Mutations in a minibinder designed against ribonuclease VapC

The target, ribonuclease VapC: MNQNGNYLLHTNIVIGMLTGDTAIEEKMQNGNNLFLASPTVGELYYGAQKSNKVTENLHRTNVFVEEHTFLSCDLETAQWYGIIKERLRRKGRPIPNNDIWIAAIAMQHDLILVTRDAHFDEVESLQTERW

The starting binder: MKEPYRELIRELVRLDDLADAIEVFEAFLKEHQDDPQVRRWYRLLQRARRNGARAVRRFLFFPLNRLYFEFQDEDPEIARAILEILDRFFRRRR

This is the structural model for those sequences.
């Protein structure tokens, strides 16, 4: 009972939660701790601002973000960012900058990143799950 | 299933207590077991109850968002009611 996992949610997982994705819904009926990183939240707010129903989607995004634990980028995150970005450069396998920030937060806090994006497979030592 | 969902949402939007909302939703699920989505939600609710109050709260978020998408263009009044329910049960008070 007390062996809850600590998961950092990537953008597509959060979108699935907000749209009622059945596969994600199946994974959510447990006691795990769920975290949101500022780059992910930024993408969610941008998506709401671009949408055909801005006010409604901002409302739904606000509801979601307030329900979960938010993690901002700080100095330690930036140090991880530099490490991860240089490792990816050496491999010739760059990924989008927001994904590097998300990976950095996951590494900093020892979180399992939940994502459907294969880009994160390039990040050494990053724990991932696919929901 | 559209009209039963509208009736459900009209009932839920008048409730102030999450536990009451869950009881009303569960009664609805029991009543409509011929629908595969309803059977799925019933199973997930029973799982959530075994996993505690956080899981039960988290469960309700999904049906509400699914129904929001079903009604957002077709029935703006029902869609607005769903947003009100989400606000009442899932936003921090300030």
């Amino acid at each position: 009972m007390n062996q809850n996992g600590n998961y950092l949610l990537h953008t597509n997982i959060v979108i699935g939660m907000l749209t009622g994705d059945t596969a994600i819904e199946e994974k959510m009926q447990n006691g795990n701790n769920l975290f949101l990183a500022s780059p992910t939240v930024g993408e969610l707010y941008y998506g709401a601002q671009k949408s055909n129903k801005v006010t409604e989607n901002l409302h739904r995004t606000n509801v979601f973000v307030e329900e979960h634990t938010f993690l901002s980028c700080d100095l330690e995150t930036a140090q991880w960012y530099g490490i991860i970005k240089e490792r990816l450069r050496r491999k010739g396998r760059p990924i989008p900058n927001n994904d590097i920030w998300i990976a950095a937060i996951a590494m900093q806090h020892d979180l399992i990143l939940v994502t459907r994006d294969a880009h994160f497979d390039e990040v050494e030592s990053l724990q991932t799950e696919r929901w | 299933m559209k009209e039963p969902y509208r009736e459900l949402i009209r009932e839920l939007v008048r409730l102030d207590d999450l536990a009451d909302a869950i009881e009303v939703f569960e009664a609805f699920l029991k009543e409509h077991q011929d629908d595969p989505q309803v059977r799925r939600w019933y199973r997930l609710l029973q799982r959530a109850r075994r996993n505690g109050a956080r899981a039960v709260r988290r469960f309700l978020f999904f049906p509400l968002n699914r129904l929001y998408f079903e009604f957002q263009d077709e029935d703006p009044e029902i869609a607005r009611a769903i947003l009100e329910i989400l606000d009442r049960f899932f936003r921090r008070r300030r």

All structures and binding effects described here are computed, not measured.

1. The first round puts tyrosine in place of binder Arg57 and isoleucine in place of Asp73, which form salt bridges with target Glu67 and Lys53, respectively. Is this variant predicted to bind more strongly than the starting design? Prediction: No, far weaker. No reliable bound structure emerges, possibly because both charge pairs are gone.

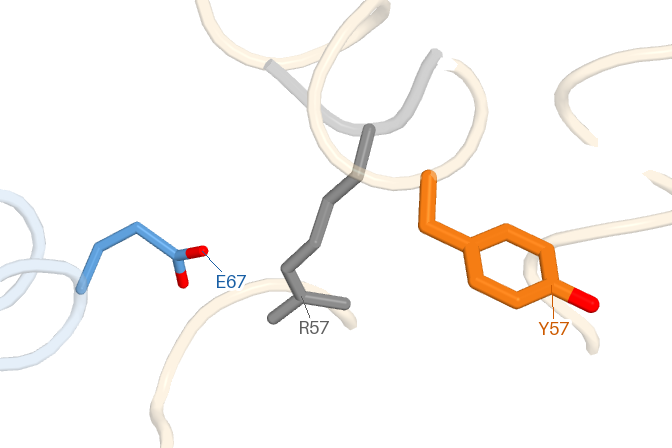
Tyrosine in place of Arg57 near target Glu67, with the old side chain gray, the new one orange and the target blue. Only one of the repeated predictions is pictured each time, with dashes for its possible hydrogen bonds; the text counts only contacts that most of the models share.

2. Does methionine in place of binder Arg57, the partner of target Glu67, weaken the modelled interaction? Prediction: Yes, it weakens it, and the binder's placement becomes uncertain. Methionine is long and flexible but uncharged, which suggests that the positive charge matters here.

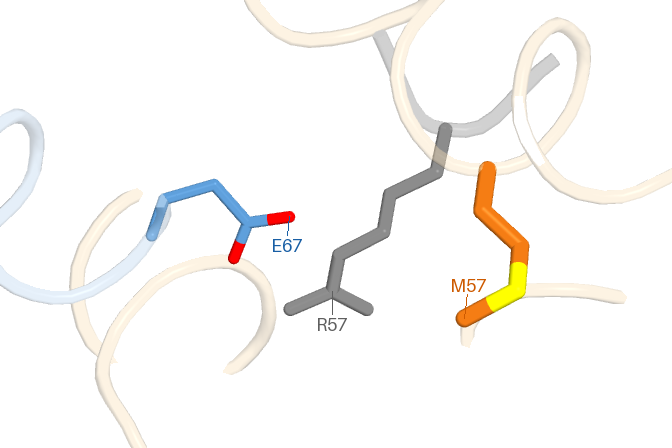
Methionine in place of Arg57, with target Glu67.

3. Binder Asn65 rests against target Leu18 and hydrogen-bonds to target Arg60, while binder Leu86 and Phe90 graze target Val63. Is predicted binding compromised by phenylalanine in place of Asn65, valine in place of Leu86 and alanine in place of Phe90? Prediction: Yes, severely. No dependable complex forms. A lost hydrogen bond or poorer packing from the two smaller side chains could be responsible.

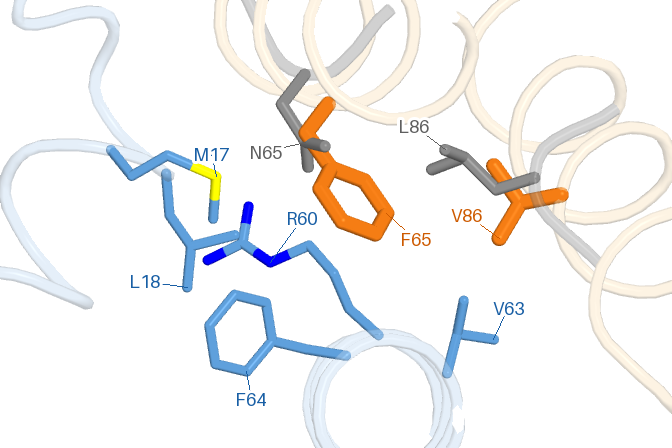
Phenylalanine in place of Asn65 and valine in place of Leu86, with target Leu18, Arg60 and Val63.

4. Binder Phe61 lies against target Leu18 and Phe64, Asn65 bonds to target Arg60, and Phe90 sits at the interface's edge. Are leucine in place of Phe61, glutamate in place of Asn65 and leucine in place of Phe90 positive, negative or null for computed affinity? Prediction: Strongly negative, most likely. The binding geometry is unresolved, but shrinking an aromatic residue and adding charge beside a hydrophobic patch may both be costly.

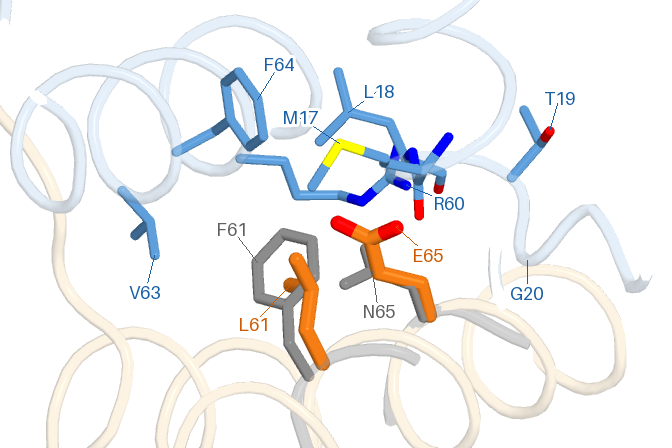
Glutamate in place of Asn65 and leucine in place of Phe61, overlaid on the earlier pose, with target Leu18, Arg60 and Phe64.

5. Binder Phe69 touches target Thr19 and Arg60. Does glycine in place of Phe69 help or hurt? Prediction: Neither. Glycine makes no lasting contact, and the binder loses some packing against target Glu26 and Gln29, yet the ring appears dispensable. The starting design remains the best design so far.

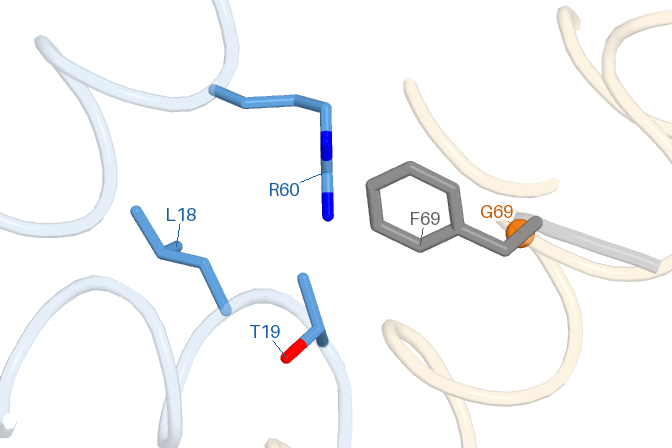
Glycine in place of Phe69, with target Leu18, Thr19 and Arg60.

6. Binder Arg58 lies along target Met28 and Leu34 and hydrogen-bonds to the target backbone at Asn30 and Asn32. With glutamine in place of Arg58, expected binding is about equal: true or false? Prediction: True. Glutamine keeps the bond to target Asn32, and new contacts elsewhere with target Gln29 and Glu56 may offset the losses. The mutation is not adopted in this round.

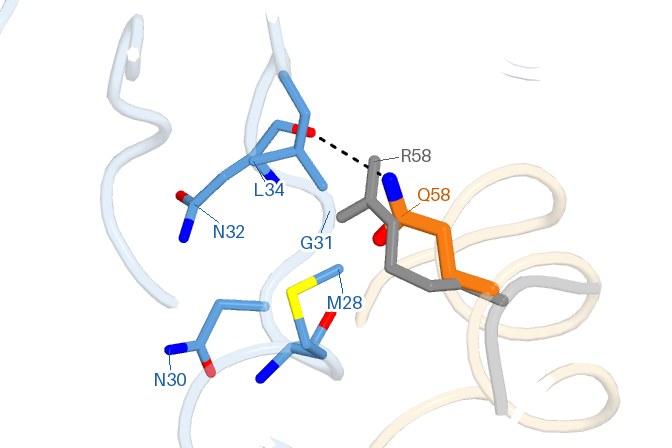
Glutamine in place of Arg58, with target Met28, Asn30, Asn32 and Leu34.

7. With proline in place of binder Phe69, the ring beside target Thr19 and Arg60, is the design a stronger binder in the model? Prediction: No, weaker. Proline makes no lasting target contact, but neither does the tolerated glycine, so the likely cause is proline distorting the binder's fourth helix.

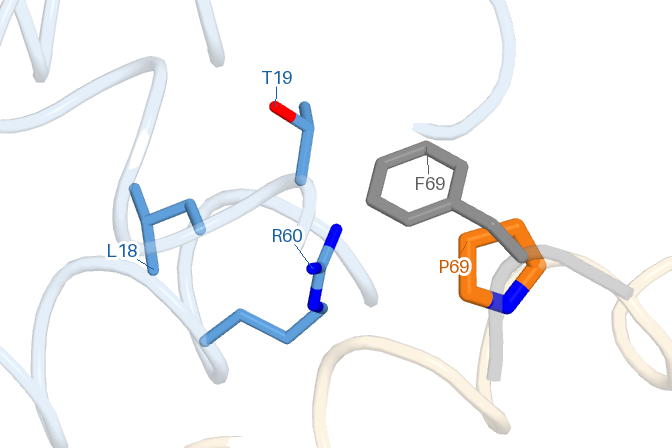
Proline in place of Phe69, with target Leu18, Thr19 and Arg60.

8. Binder Arg40 touches target Thr22 and pairs with target Glu25, while Arg57 pairs with target Glu67. Does proline in place of both Arg40 and Arg57 weaken the computed interaction? Prediction: Yes, greatly. The binder finds no convincing position, plausibly because two salt bridges disappear and two helices each receive a helix breaker.

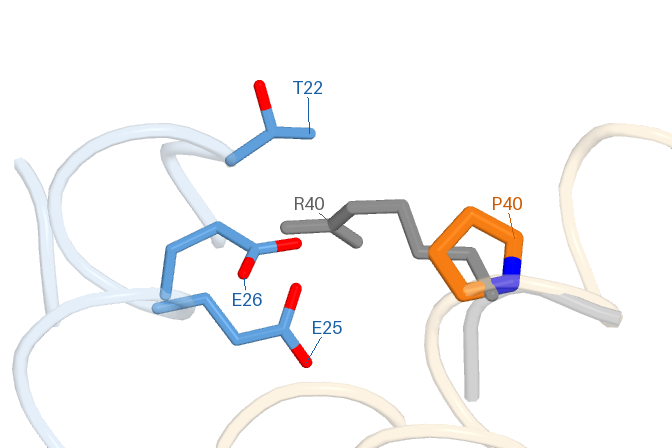
Proline in place of Arg40, overlaid on the earlier pose, with target Thr22, Glu25 and Glu26.

9. Binder Phe90, in the fifth helix, only brushes target Val63 and Glu67. Does glutamine in place of Phe90 compromise predicted binding? Prediction: Yes, it does. Glutamine settles against target Val63, but binder Arg66 and Arg92 lose hydrogen bonds to the target backbone. The ring may help hold the binder in shape.

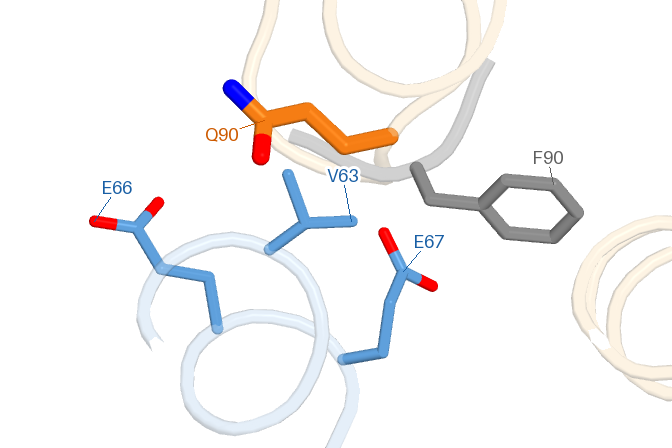
Glutamine in place of Phe90, with target Val63, Glu66 and Glu67.

10. Binder Arg58 bonds to the target loop at Asn30 and Asn32, Pro63 grazes target Glu25, and Phe69 meets target Thr19 and Arg60. How do glutamine in place of Arg58, arginine in place of Pro63 and tyrosine in place of Phe69 rate for expected affinity? Prediction: Positive, most likely, and all three are kept. Gln58 contacts target Gly31 and Asn32, Arg63 forms a salt bridge with target Glu25, and Tyr69 touches target Thr19. Trading a helical proline for a charge pair is a plausible explanation, though its effect is not isolated.

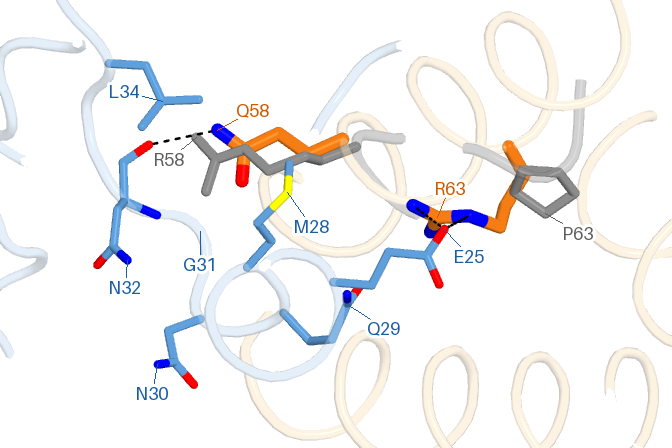
Glutamine in place of Arg58 and arginine in place of Pro63, with target Glu25, Gly31 and Asn32.

11. Binder Leu83 nestles against target Glu56 and Arg60. Does phenylalanine in place of Leu83 help or hurt? Prediction: It hurts badly, leaving no trustworthy bound arrangement. The rigid ring is probably too bulky for this meeting of helices.

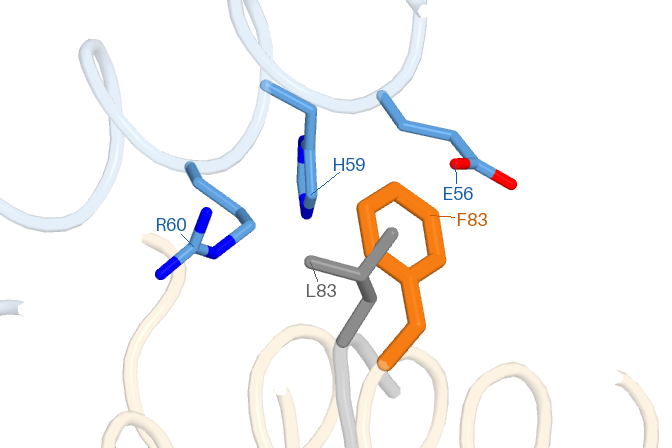
Phenylalanine in place of Leu83, with target Glu56, His59 and Arg60.

12. Binder Arg54 touches target Gly31 and hydrogen-bonds to target Asn33, while Pro76 has no stable target partner. With glutamine in place of Arg54 and aspartate in place of Pro76, modelled binding matches the best design so far: true or false? Prediction: False; the variant binds better, and both mutations carry forward. Gln54 keeps the old contacts and adds hydrogen bonds to the target backbone at Gly31 and Asn32. Asp76 forms a salt bridge with target Lys53. Either gain, or both, could explain the result.

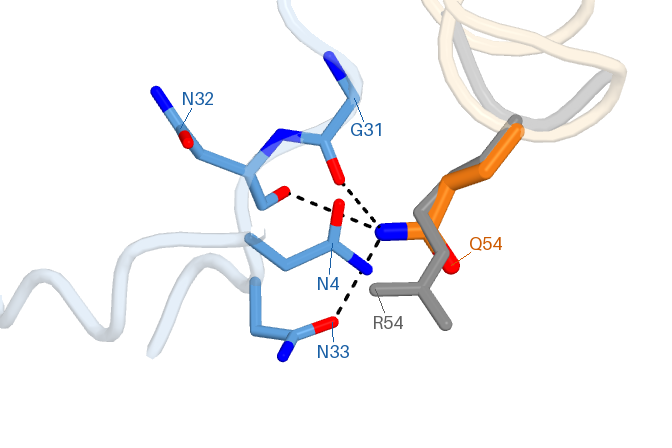
Glutamine in place of Arg54, with target Gly31, Asn32 and Asn33.

13. Binder Arg47 pairs with target Glu26, Gln54 bonds to the target loop around Asn32, and Asn65 bonds to target Arg60. Is a variant with tyrosine in place of Arg47, leucine in place of Gln54 and valine in place of Asn65 expected to be a stronger binder? Prediction: No, much weaker. It cannot be placed reliably, perhaps because three polar anchors go at once.

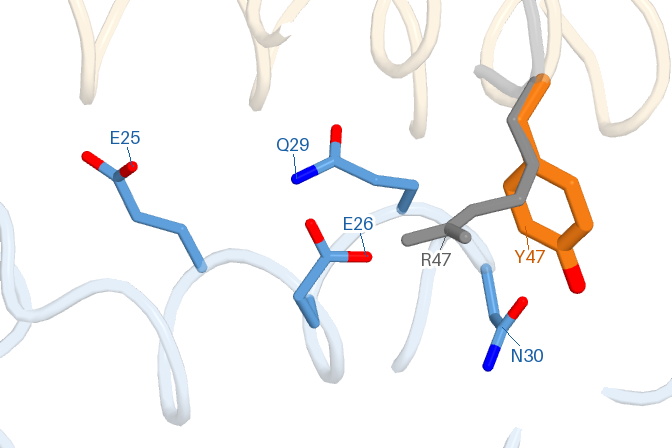
Tyrosine in place of Arg47, overlaid on the earlier pose, with target Glu26 and Gln29.

14. Binder Arg47 and Arg57 pair with target Glu26 and Glu67, and binder Tyr69 touches target Thr19. Do leucine in place of each of these arginines and valine in place of Tyr69 weaken the predicted interaction? Prediction: Yes, sharply. Val69 still reaches target Thr19, but neither leucine holds a contact, and binder Arg40 and Arg43 also lose their salt bridges. Lost charge pairing is the likely cause.

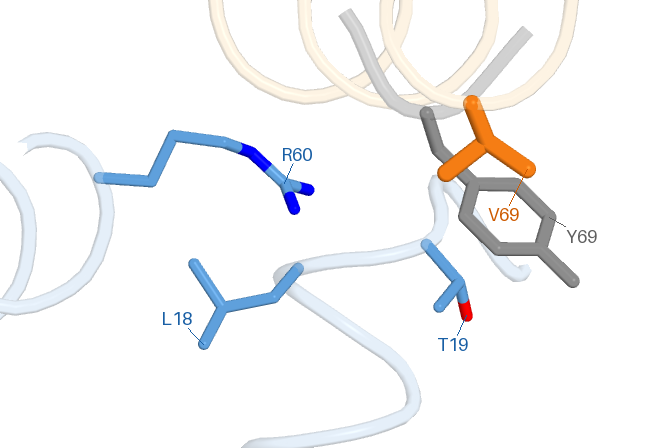
Valine in place of Tyr69, with target Leu18, Thr19 and Arg60.

15. Binder Tyr68 leans on target Arg60. Does phenylalanine in place of Tyr68 compromise computed binding? Prediction: It doesn't; it strengthens it, and the mutation is kept. Phe68 lies against both target Glu56 and Arg60, and binder Phe61 gains contact with target Val63. Without the hydroxyl, the ring may fit more snugly along the carbon portions of the two charged side chains.

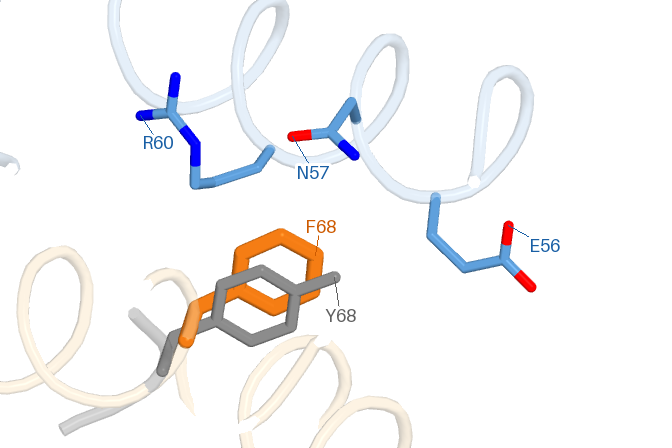
Phenylalanine in place of Tyr68, with target Glu56, Asn57 and Arg60.

16. Binder Phe59 touches target Gln29, while Asn65 meets target Leu18 and hydrogen-bonds to target Arg60. Are tryptophan in place of Phe59 and phenylalanine in place of Asn65 positive, negative or null for modelled affinity? Prediction: Negative, most likely. Trp59 keeps the old contact, and Phe65 spreads across target Leu18, Arg60, Val63 and Phe64. The extra packing may not repay the lost hydrogen bond, although the tryptophan could also be responsible.

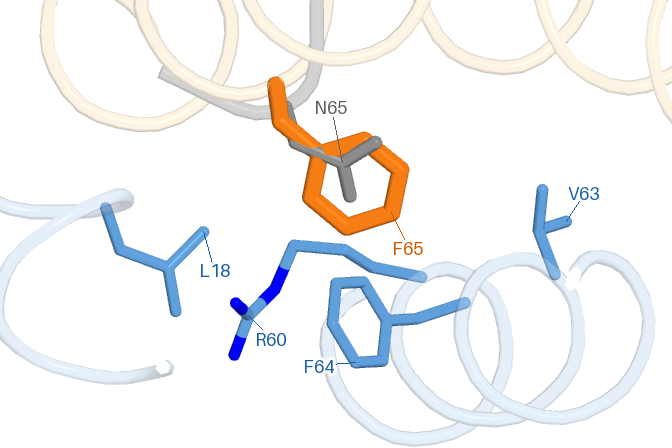
Phenylalanine in place of Asn65, with target Leu18, Arg60, Val63 and Phe64.

17. Binder Arg63 bonds to target Glu25 and Gln29, and binder Leu83 fits against target Glu56, His59 and Arg60. Does serine in place of both Arg63 and Leu83 help or hurt? Prediction: It hurts a great deal. Ser63 holds no contact, and Ser83 only skims target His59. Serine seems too short for either role.

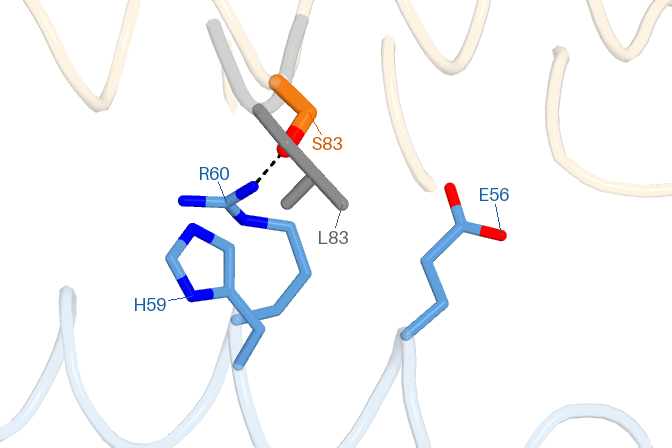
Serine in place of Leu83, with target Glu56, His59 and Arg60.

18. Binder Arg57 pairs with target Glu67, Gln58 bonds to the target backbone, and Phe90 grazes target Val63 and Glu67. Glutamate in place of Arg57, asparagine in place of Gln58 and leucine in place of Phe90 leave predicted binding about equal: true or false? Prediction: False; the variant binds far worse, with no well-defined complex. Glu57 probably repels target Glu67, and the shorter Asn58 may not reach its partners.

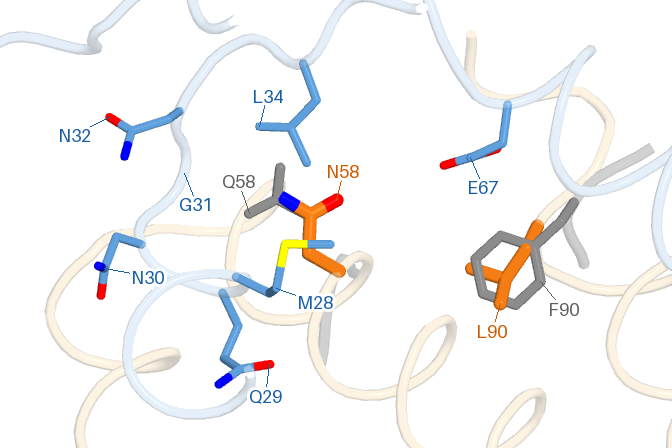
Asparagine in place of Gln58 and leucine in place of Phe90, overlaid on the earlier pose, with target Gly31, Asn32 and Glu67.

19. Binder Gln58 hydrogen-bonds to target Gly31 and Asn32, and binder Arg63 pairs with target Glu25. Do leucine in place of Gln58 and glutamine in place of Arg63 give a stronger predicted binder than the best design so far? Prediction: No, far weaker. Its position on the target is uncertain, perhaps because leucine's side chain cannot hydrogen-bond and glutamine cannot form a salt bridge.

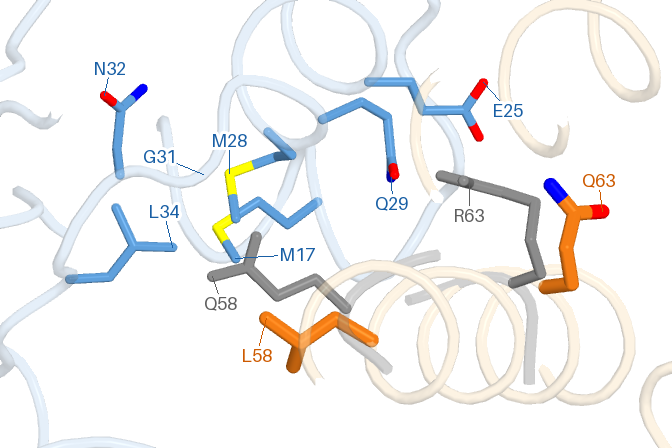
Leucine in place of Gln58 and glutamine in place of Arg63, with target Glu25, Gln29, Gly31 and Asn32.

The best design overall comes from round 15 and is predicted to bind far better than the start. It carries Gln58, Arg63 and Tyr69 from round 10, Gln54 and Asp76 from round 12, and Phe68.

Its sequence: MKEPYRELIRELVRLDDLADAIEVFEAFLKEHQDDPQVRRWYRLLQRARRNGAQAVRQFLFFRLNRLFYEFQDEDDEIARAILEILDRFFRRRR

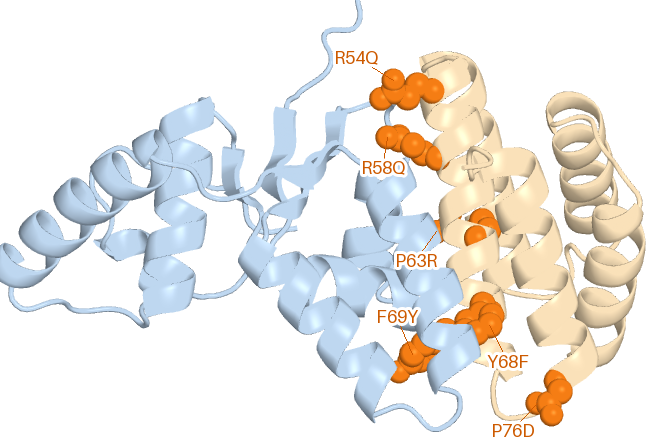
The final complex, with the target pale blue, the binder pale orange and side chains that differ from the start as orange spheres.

Against this target, the predictions favor complementary charges: binder Arg40 and Arg63 facing target Glu25, binder Arg43 and Arg47 facing target Glu26, binder Arg57 facing target Glu67, and binder Asp76 facing target Lys53. Of these positions, only 57 is tested by a lone mutation. They also favor glutamines at binder positions 54 and 58 to hydrogen-bond with the backbone of the target's Gly31 and Asn32, and a small polar asparagine at binder position 65.

For packing, the modelled interface uses binder Phe61 and Phe62 around target Phe64, and prefers phenylalanine at binder position 68 and leucine at 83 against target Glu56 and Arg60. Binder Phe90 appears worth keeping despite its light contact, whereas position 69 can do without a ring. The predictions argue against adding prolines to the interface helices, removing the charge that faces the target's glutamates, replacing hydrogen-bonding side chains with hydrophobic ones, and putting a bulky ring at position 83.